# Mutating an antibody Fv against a DUF4404 family protein

The surface covered by the antibody was largely helical, formed by a stretch near the target's N-terminus, a stretch near its C-terminus and short adjoining loops. The target was a DUF4404 family protein from Chloroflexota, possibly a single domain of it. All structures were predicted, and effects on binding were computed from them rather than measured.

Target sequence: MAPEPLKKLQQEIEKTQASNDEQAASMADLRDHIQRAIDEPENAPGLLEALRDSFAQFQADHPQLAAAIQSAVDFLAESGV

Starting Fv: VH: EVQLQESGAELMKPGASVKISCKATGYSSTNYWIEWIKQRPGHSLEWIGEININKGKAYYNEKVKGKVTFTADASSNTAYMQLSSLTSEDSAVYYCARDEDFDSYWGQGTTLTVSS VL: DIELTQSPATLSVTPGDSVSLSCRASQSVYNYLHWYQQKSHESPRLLIKYTTTLVSGIPSRFSGSGSGTDFTLSINSVETEDFGVYFCQQDLFEPDTFGGGTKLDIK

Co-folded model of the target and the binder:
Amino acid sequence: MAPEPLKKLQQEIEKTQASNDEQAASMADLRDHIQRAIDEPENAPGLLEALRDSFAQFQADHPQLAAAIQSAVDFLAESGV
Amino acid sequence: EVQLQESGAELMKPGASVKISCKATGYSSTNYWIEWIKQRPGHSLEWIGEININKGKAYYNEKVKGKVTFTADASSNTAYMQLSSLTSEDSAVYYCARDEDFDSYWGQGTTLTVSS
Amino acid sequence: DIELTQSPATLSVTPGDSVSLSCRASQSVYNYLHWYQQKSHESPRLLIKYTTTLVSGIPSRFSGSGSGTDFTLSINSVETEDFGVYFCQQDLFEPDTFGGGTKLDIK
């Protein structure tokens, strides 16, 4: 069972068309990290790092995805990650 | 620019069914979901559910289970909401809406009046 | 379902006043809190997305703040065109839900 902020982030990734190859690669990487963190909570620090690393590249042209990334970061911090 | 045009006002009798349409123009390539929202006079907005115009996949508020059916025609970029077994509680304005990255777009609303 | 409780229900002000409208969620919705304005006989209009992001074309006298469960819409120096009903909406949890609204009336 995925926490709601991670579930929402998965949905936003699916809805977003990458603007370039770097974004496409980052989105694929995030999909993988999200799934690993859902499968095994001990993978949450890796997800948090990936979210923080990817945030800036989406802010300007994908604000909805960026908002979902920020919510996921806030959720993980709230959970003690 | 996204624009949503809804079908005209409806006057219906209890027990009937009605189908409301929502035609989208000025397409967004990033979001194909149309939401439906109900507003009774003097009440807040109530989310009914949503449908993906291209795939036809739909999600419904549990409160409308059995009352509402969504369909879509991808070739005309039109979403439909059918309400069945109408009662006076179904009298409301029905909006369709499309959420985008920086804004949201709303139809003009379809007024449904159910009277005996 | 997530309840959104808006207060006050009605607010009567003179143009030029500054006001704050409250929205409280029954559990954390993170930043998935949006604000709409609805004038008589019109469709709702999105003002603020994701708690703080002002929609293009919306006057800068509108701003949003808060997080988690407590959210505020602020209007700096209310103008006559600002009268109407304001709704908050969350879309993190299905079903999406709206607050009961705050009616902003001219004194």
């Amino acid at each position: 069972m995925a926490p709601e902020p991670l579930k929402k982030l998965q949905q936003e990734i699916e809805k977003t068309q990458a603007s370039n190859d770097e974004q496409a690669a980052s989105m694929a990487d995030l999909r993988d990290h999200i799934q690993r963190a859902i499968d095994e909570p001990e993978n949450a620090p890796g997800l948090l790092e990936a979210l923080r690393d990817s945030f800036a590249q989406f802010q300007a042209d994908h604000p909805q995805l960026a908002a979902a990334i920020q919510s996921a970061v806030d959720f993980l911090a709230e959970s003690g990650v | 620019e996204v624009q949503l045009q809804e079908s005209g006002a409806e006057l219906m009798k209890p027990g009937a069914s009605v189908k409301i349409s929502c035609k989208a123009t000025g397409y967004s390539s990033t979001n194909y979901w149309i939401e439906w929202i109900k507003q009774r006079p003097g009440h807040s907005l109530e989310w009914i559910g949503e449908i993906n115009i291209n795939k036809g996949k739909a999600y419904y508020n549990e409160k409308v289970k059995g009352k509402v059916t969504f369909t879509a025609d991808a070739s005309s970029n039109t979403a439909y909401m059918q309400l069945s077994s109408l009662t006076s509680e179904d009298s409301a304005v029905y909006y369709c809406a499309r959420d985008e990255d920086f804004d949201s777009y709303w139809g003009q609303g379809t007024t449904l009046t159910v009277s005996s | 379902d997530i309840e959104l409780t808006q207060s006050p229900a009605t607010l009567s002000v003179t143009p030029g006043d500054s006001v704050s409208l409250s929205c409280r969620a029954s559990q954390s919705v993170y930043n998935y809190l949006h604000w709409y304005q609805q004038k008589s006989h019109e469709s709702p209009r999105l003002l603020i997305k994701y708690t703080t992001t002002l929609v293009s074309g919306i006057p800068s006298r509108f701003s949003g703040s808060g997080s988690g469960t407590d959210f505020t819409l602020s209007i700096n120096s209310v103008e006559t065109e600002d009268f109407g009903v304001y709704f908050c909406q969350q879309d993190l949890f299905e079903p999406d839900t709206f607050g009961g609204g705050t009616k902003l009336d001219i004194k």

Numbering runs sequentially along each chain. HC and LC mark the antibody's heavy and light chains, and unprefixed residues belong to the target. Each step was made on, and compared with, the parent sequence, meaning the best design up to that point.

## Step 1: LC Y30R + LC N31T

LC Y30R + LC N31T gave a far poorer predicted binder, and the parent sequence was retained. In CDR-L1, LC Y30 had rested against P5, D74, F75 and E78 and hydrogen-bonded to E78, while LC N31 had bonded to S71 and the A67 backbone. The mutant could not be placed reliably on the target. Arginine might seem suited to these acidic residues, but it probably could not replace a flat ring against P5 and F75.

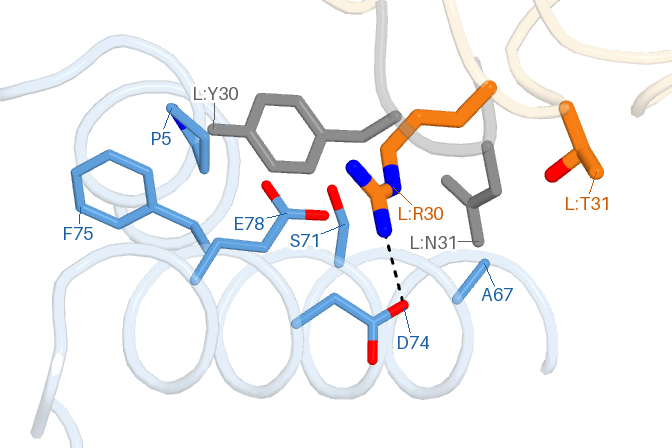
LC Y30R + LC N31T near P5, S71, F75 and E78, with old side chains in gray, new ones in orange and target residues in blue. Dashes in these pictures mark polar contacts in a single prediction; a bond that most other predictions lack is treated as absent in the text.

## Step 2: HC D99G + HC D101E

With HC D99G + HC D101E, computed binding was essentially unchanged, and the pair was not adopted. In CDR-H3, glycine gave up the hydrogen bond from HC D99 to Q64, and LC K49 lost its bond to Q64 too. The longer HC E101 kept the contact with P63 and added bonds to H62 and the Q64 backbone, so gains and losses may have cancelled.

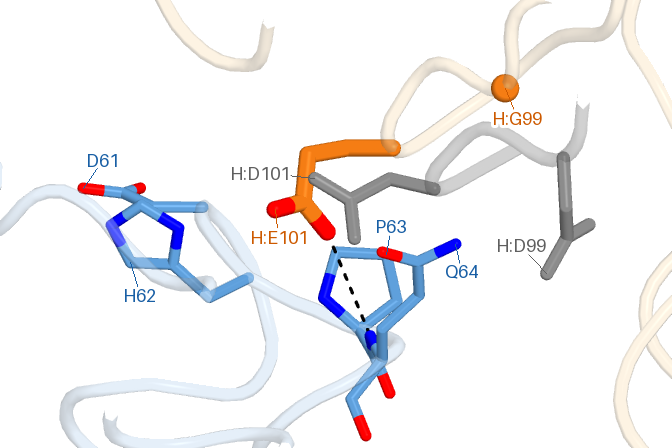
HC D99G + HC D101E beside H62, P63 and Q64.

## Step 3: LC Y32M + LC Y50K

LC Y32M + LC Y50K was much less likely to bind, by the model, and was discarded. LC Y32 had lain against K8 and S71, and LC Y50, in CDR-L2, against Q64 and A67. No dependable binding arrangement emerged without them, suggesting that at least one ring offered support that a flexible side chain could not.

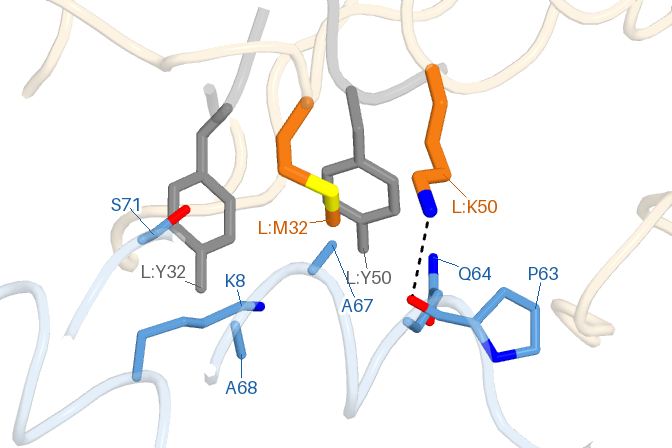
LC Y32M + LC Y50K with K8, Q64, A67 and S71.

## Step 4: HC D99N + HC E100R

HC D99N + HC E100R was predicted to bind far more tightly and became the parent sequence. HC E100 had only grazed Q64, whereas arginine formed a salt bridge with E12 and lay along K15 and Q64, despite the lysine's like charge. HC N31 and HC W33 also gained hydrogen bonds to the K15 backbone, while position HC 99 lost its bond to Q64. The arginine's reach and charge were the likelier cause, although it was not tested alone.

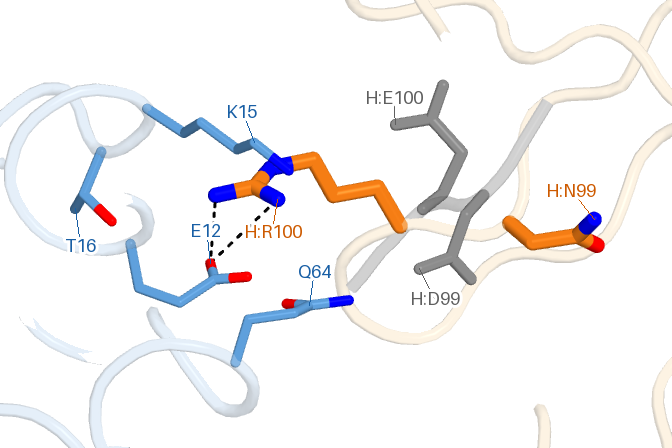
HC D99N + HC E100R among E12, K15, T16 and Q64.

## Step 5: HC T30E + LC N31Y

The modelled interaction grew stronger with HC T30E + LC N31Y, and both mutations were carried forward. LC N31 had by then been only brushing A67 and S71. Tyrosine covered Q70 and S71 and hydrogen-bonded to D74, and elsewhere HC D101 gained bonds to H62 and Q64. Position HC 30, in CDR-H1, scarcely reached Q17 before or after, so the tyrosine probably contributed more.

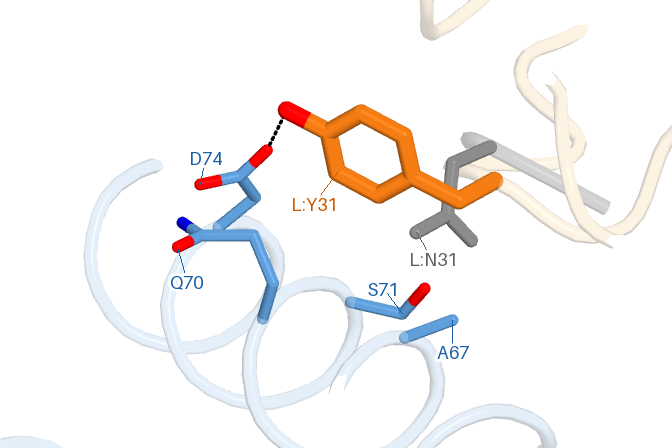
LC N31Y beside Q70, S71 and D74.

## Step 6: HC F102T + LC L92I

Computed binding fell sharply with HC F102T + LC L92I, which was set aside. HC F102 had covered A60, D61 and P63, but threonine hardly reached A60. In CDR-L3, LC L92 had fitted against E4 and K8, whereas isoleucine only skimmed K8 and S71. Both replacements branch close to the backbone and may have lacked the reach to fill these spaces.

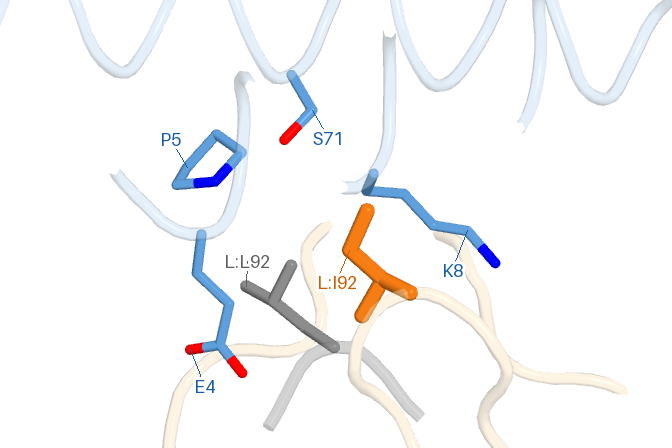
LC L92I near E4, K8 and S71.

## Step 7: LC Y50H + LC E94D

LC Y50H + LC E94D was predicted to bind more weakly, so the parent sequence stood. Histidine preserved the contacts with Q64 and A67. LC D94 gained a salt bridge with K7 and a hydrogen bond to Q11, where glutamate had made no lasting contact. However, HC D101 lost its bonds to H62 and Q64, and HC F102 left A60. The local gains were perhaps outweighed by this loosening of CDR-H3.

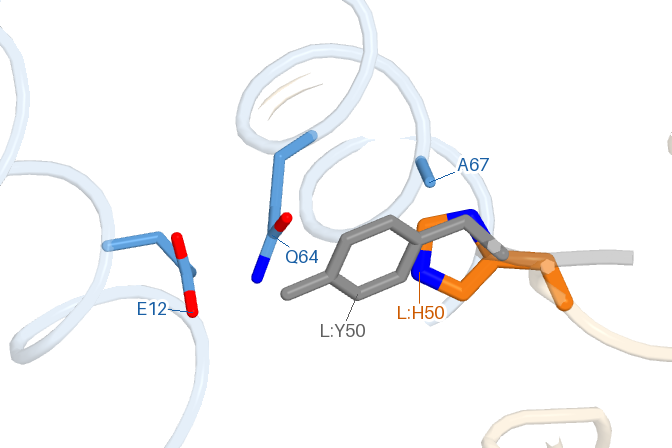
LC Y50H with E12, Q64 and A67.

## Step 8: LC T51I + LC D96A

LC T51I + LC D96A produced a better predicted binder, which became the parent sequence. Neither position, in CDR-L2 and CDR-L3 respectively, touched the target consistently before or after. The contacts therefore did not explain the gain, though an indirect effect on loop shape or charge was possible.

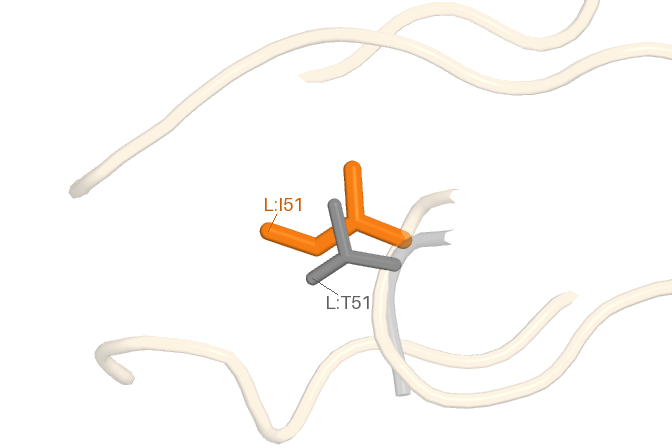
LC T51I, with no target residue close enough to be drawn.

## Step 9: HC R100D + LC E94H

HC R100D + LC E94H made the modelled interaction much weaker and was rejected. Aspartate lost the arginine's salt bridge with E12 and its contact with K15, and only grazed Q64. Histidine lost the hydrogen bond that LC E94 made to Q11 in this parent sequence. Other HC contacts with E14 and K15 also disappeared. A short, acidic side chain seemed ill suited to reaching toward E12.

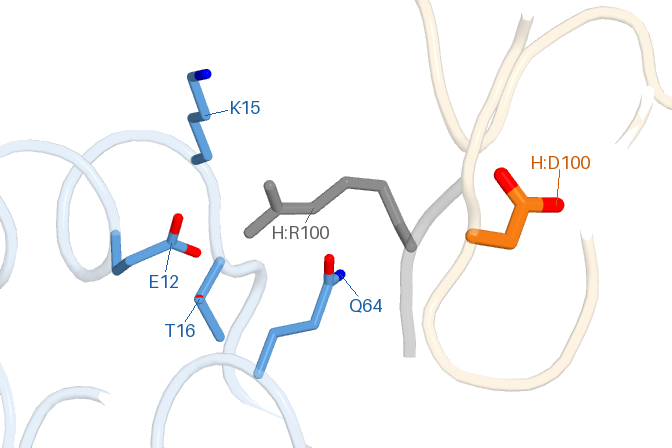
HC R100D near E12, K15 and Q64.

## Step 10: HC R100N + LC L92W

HC R100N + LC L92W was also a far poorer predicted binder and was not kept. Asparagine made no stable contact in place of the arginine's hold on E12, K15 and Q64, and HC D101 lost its bonding to Q64. Tryptophan at LC 92 kept K8 but exchanged E4 for P5 and S71. Since a neutral residue at HC 100 also accompanied a large loss, length may have mattered as well as charge.

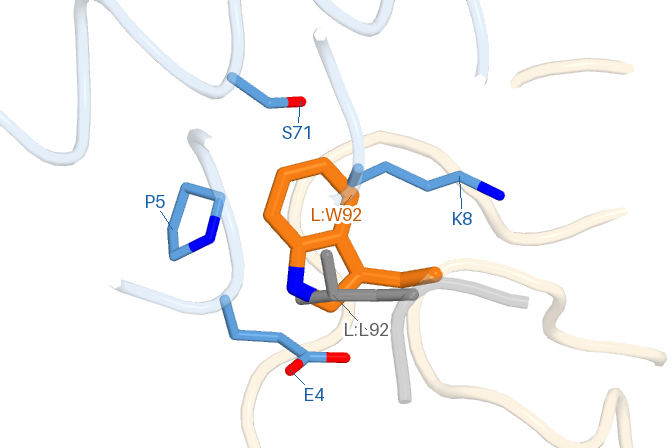
LC L92W with E4, P5, K8 and S71.

## Step 11: LC Y30F + LC Y32D

Computed binding dropped steeply with LC Y30F + LC Y32D, leaving the parent sequence in place. Phenylalanine retained the tyrosine's packing but lacked the hydroxyl that bonded to E78. LC Y32 had covered K8, A68 and S71, whereas aspartate scarcely met K8, despite their opposite charges. Either loss could have been responsible, and HC D101 again released H62 and Q64.

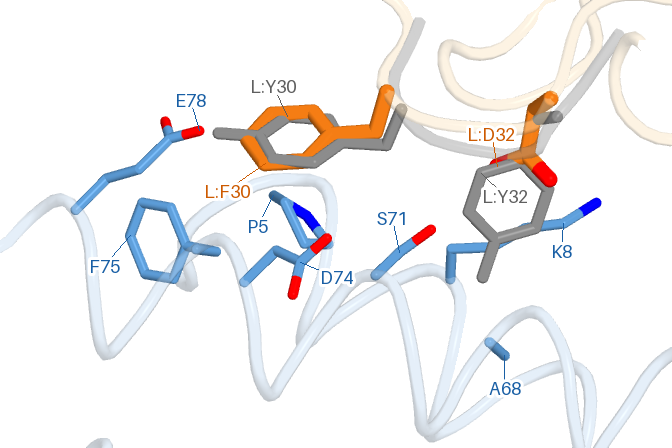
LC Y30F + LC Y32D among K8, A68, S71, F75 and E78.

## Step 12: LC Y30E + LC E94L

By the model, LC Y30E + LC E94L was far less likely to bind, and it was dropped. Glutamate hydrogen-bonded to S71 but lost the ring's broad contact from P5 to E78, and its charge was probably unwelcome near D74 and E78. Leucine at LC 94 had no polar group to preserve the bond to Q11.

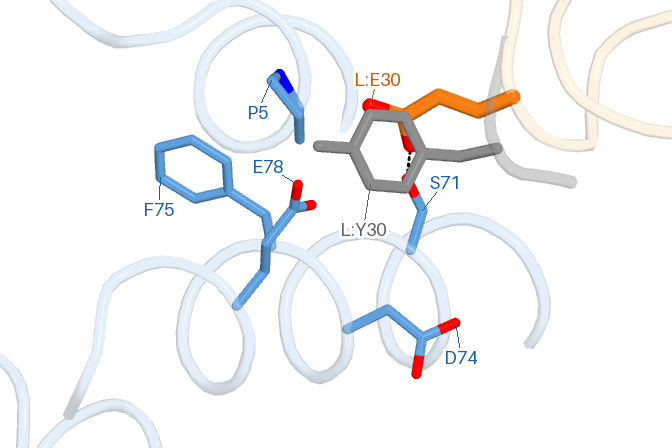
LC Y30E near P5, S71, D74, F75 and E78.

## Step 13: HC Y59R + HC R100W

The modelled interaction weakened with HC Y59R + HC R100W, and the parent sequence was unchanged. In CDR-H2, HC Y59 had hydrogen-bonded to E14 and leaned on K15. Arginine instead touched Q11 and brought a potentially repulsive charge close to K15. Tryptophan at HC 100 stayed against K15 but lost Q64 and the salt bridge with E12.

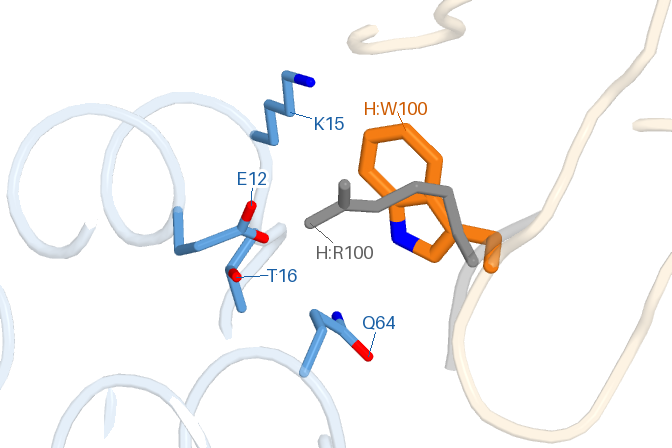
HC R100W beside E12, K15 and Q64.

## Step 14: HC E30D + HC R100W

HC E30D + HC R100W was predicted to bind about as tightly as the parent sequence, which was retained. Position HC 30 remained at the fringe of Q17. Tryptophan again lacked the salt bridge with E12, but here spread across K15, T16 and Q64. Broad packing could apparently substitute for that bridge, which pointed to HC Y59R as the likelier liability in step 13.

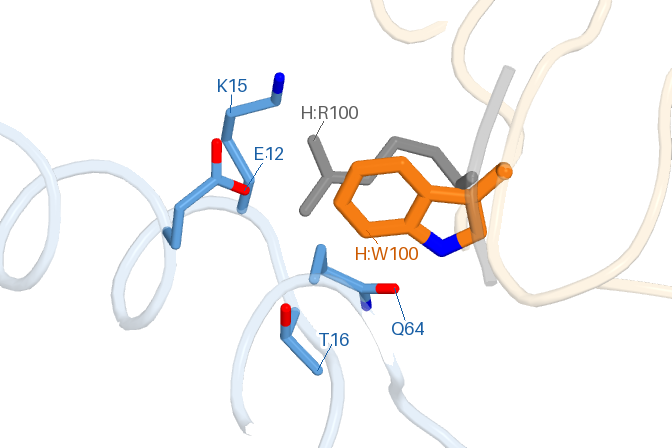
HC R100W with E12, K15, T16 and Q64.

## Step 15: LC Y30F + LC E94S

LC Y30F + LC E94S was predicted to bind much more weakly and was not taken forward. Phenylalanine held only P5 and F75, losing S71, D74 and the hydrogen bond to E78. Serine did not keep the bond to Q11, and HC D101 lost its bonds to H62 and Q64. Together with step 11, this suggested a role for the tyrosine hydroxyl, although LC Y30F was never tested alone.

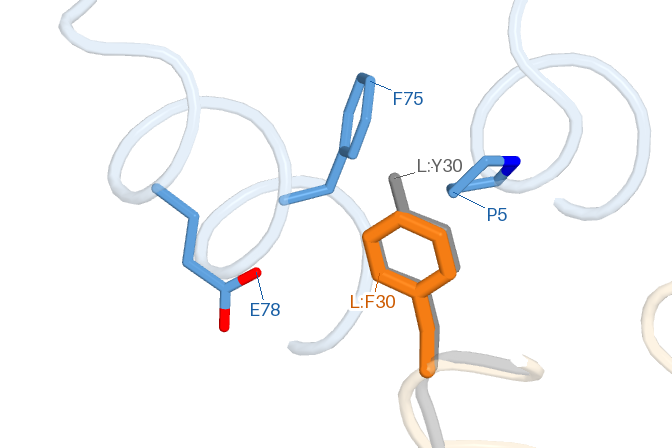
LC Y30F with P5, F75 and E78, the old binder being superimposed on the new pose.

## The final design and the target's preferences

The best design was that of step 8, carrying HC T30E + HC D99N + HC E100R + LC N31Y + LC T51I + LC D96A. It was a far better predicted binder than the starting Fv, with a confidently modelled interface.

Final Fv: VH: EVQLQESGAELMKPGASVKISCKATGYSSENYWIEWIKQRPGHSLEWIGEININKGKAYYNEKVKGKVTFTADASSNTAYMQLSSLTSEDSAVYYCARNRDFDSYWGQGTTLTVSS VL: DIELTQSPATLSVTPGDSVSLSCRASQSVYYYLHWYQQKSHESPRLLIKYITTLVSGIPSRFSGSGSGTDFTLSINSVETEDFGVYFCQQDLFEPATFGGGTKLDIK

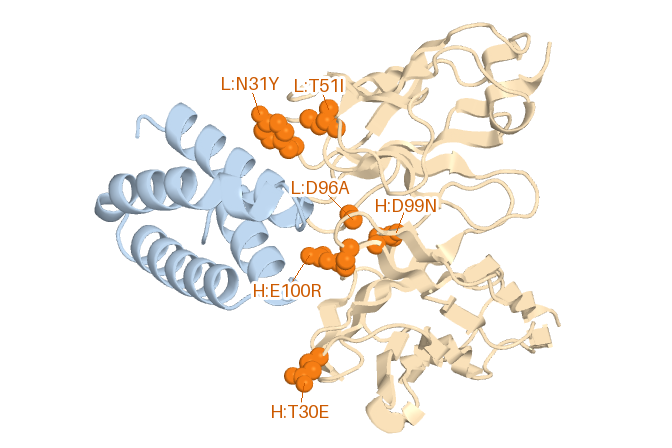
The final complex, with the target in pale blue, the binder in pale orange and side chains that differ from the start as orange spheres.

Because mutations came in pairs, preferences at single positions remained inferences. Along the C-terminal helix, the predictions favored tyrosines at LC 30, LC 31, LC 32 and LC 50, whose rings covered the surface while the hydroxyls of the first two reached E78 and D74. At HC 100 they favored a long or bulky side chain against K15 and Q64, with arginine also pairing with E12 and tryptophan a possible alternative. The favored design also kept phenylalanine at HC 102 over P63, leucine at LC 92 against E4 and K8, and tyrosine at HC 59 beside E14 and K15.

Polar contacts completed the modelled interface. HC D101 bonded to H62 and Q64, and LC E94 to Q11, while the unmutated HC E50, HC K57 and LC D91 formed salt bridges with K15, E14 and K8, respectively. The predictions argued against short polar residues at HC 100, positive charge at HC 59, short branched residues at HC 102 or LC 92, and above all against exchanging the LC tyrosines for charged or flexible side chains.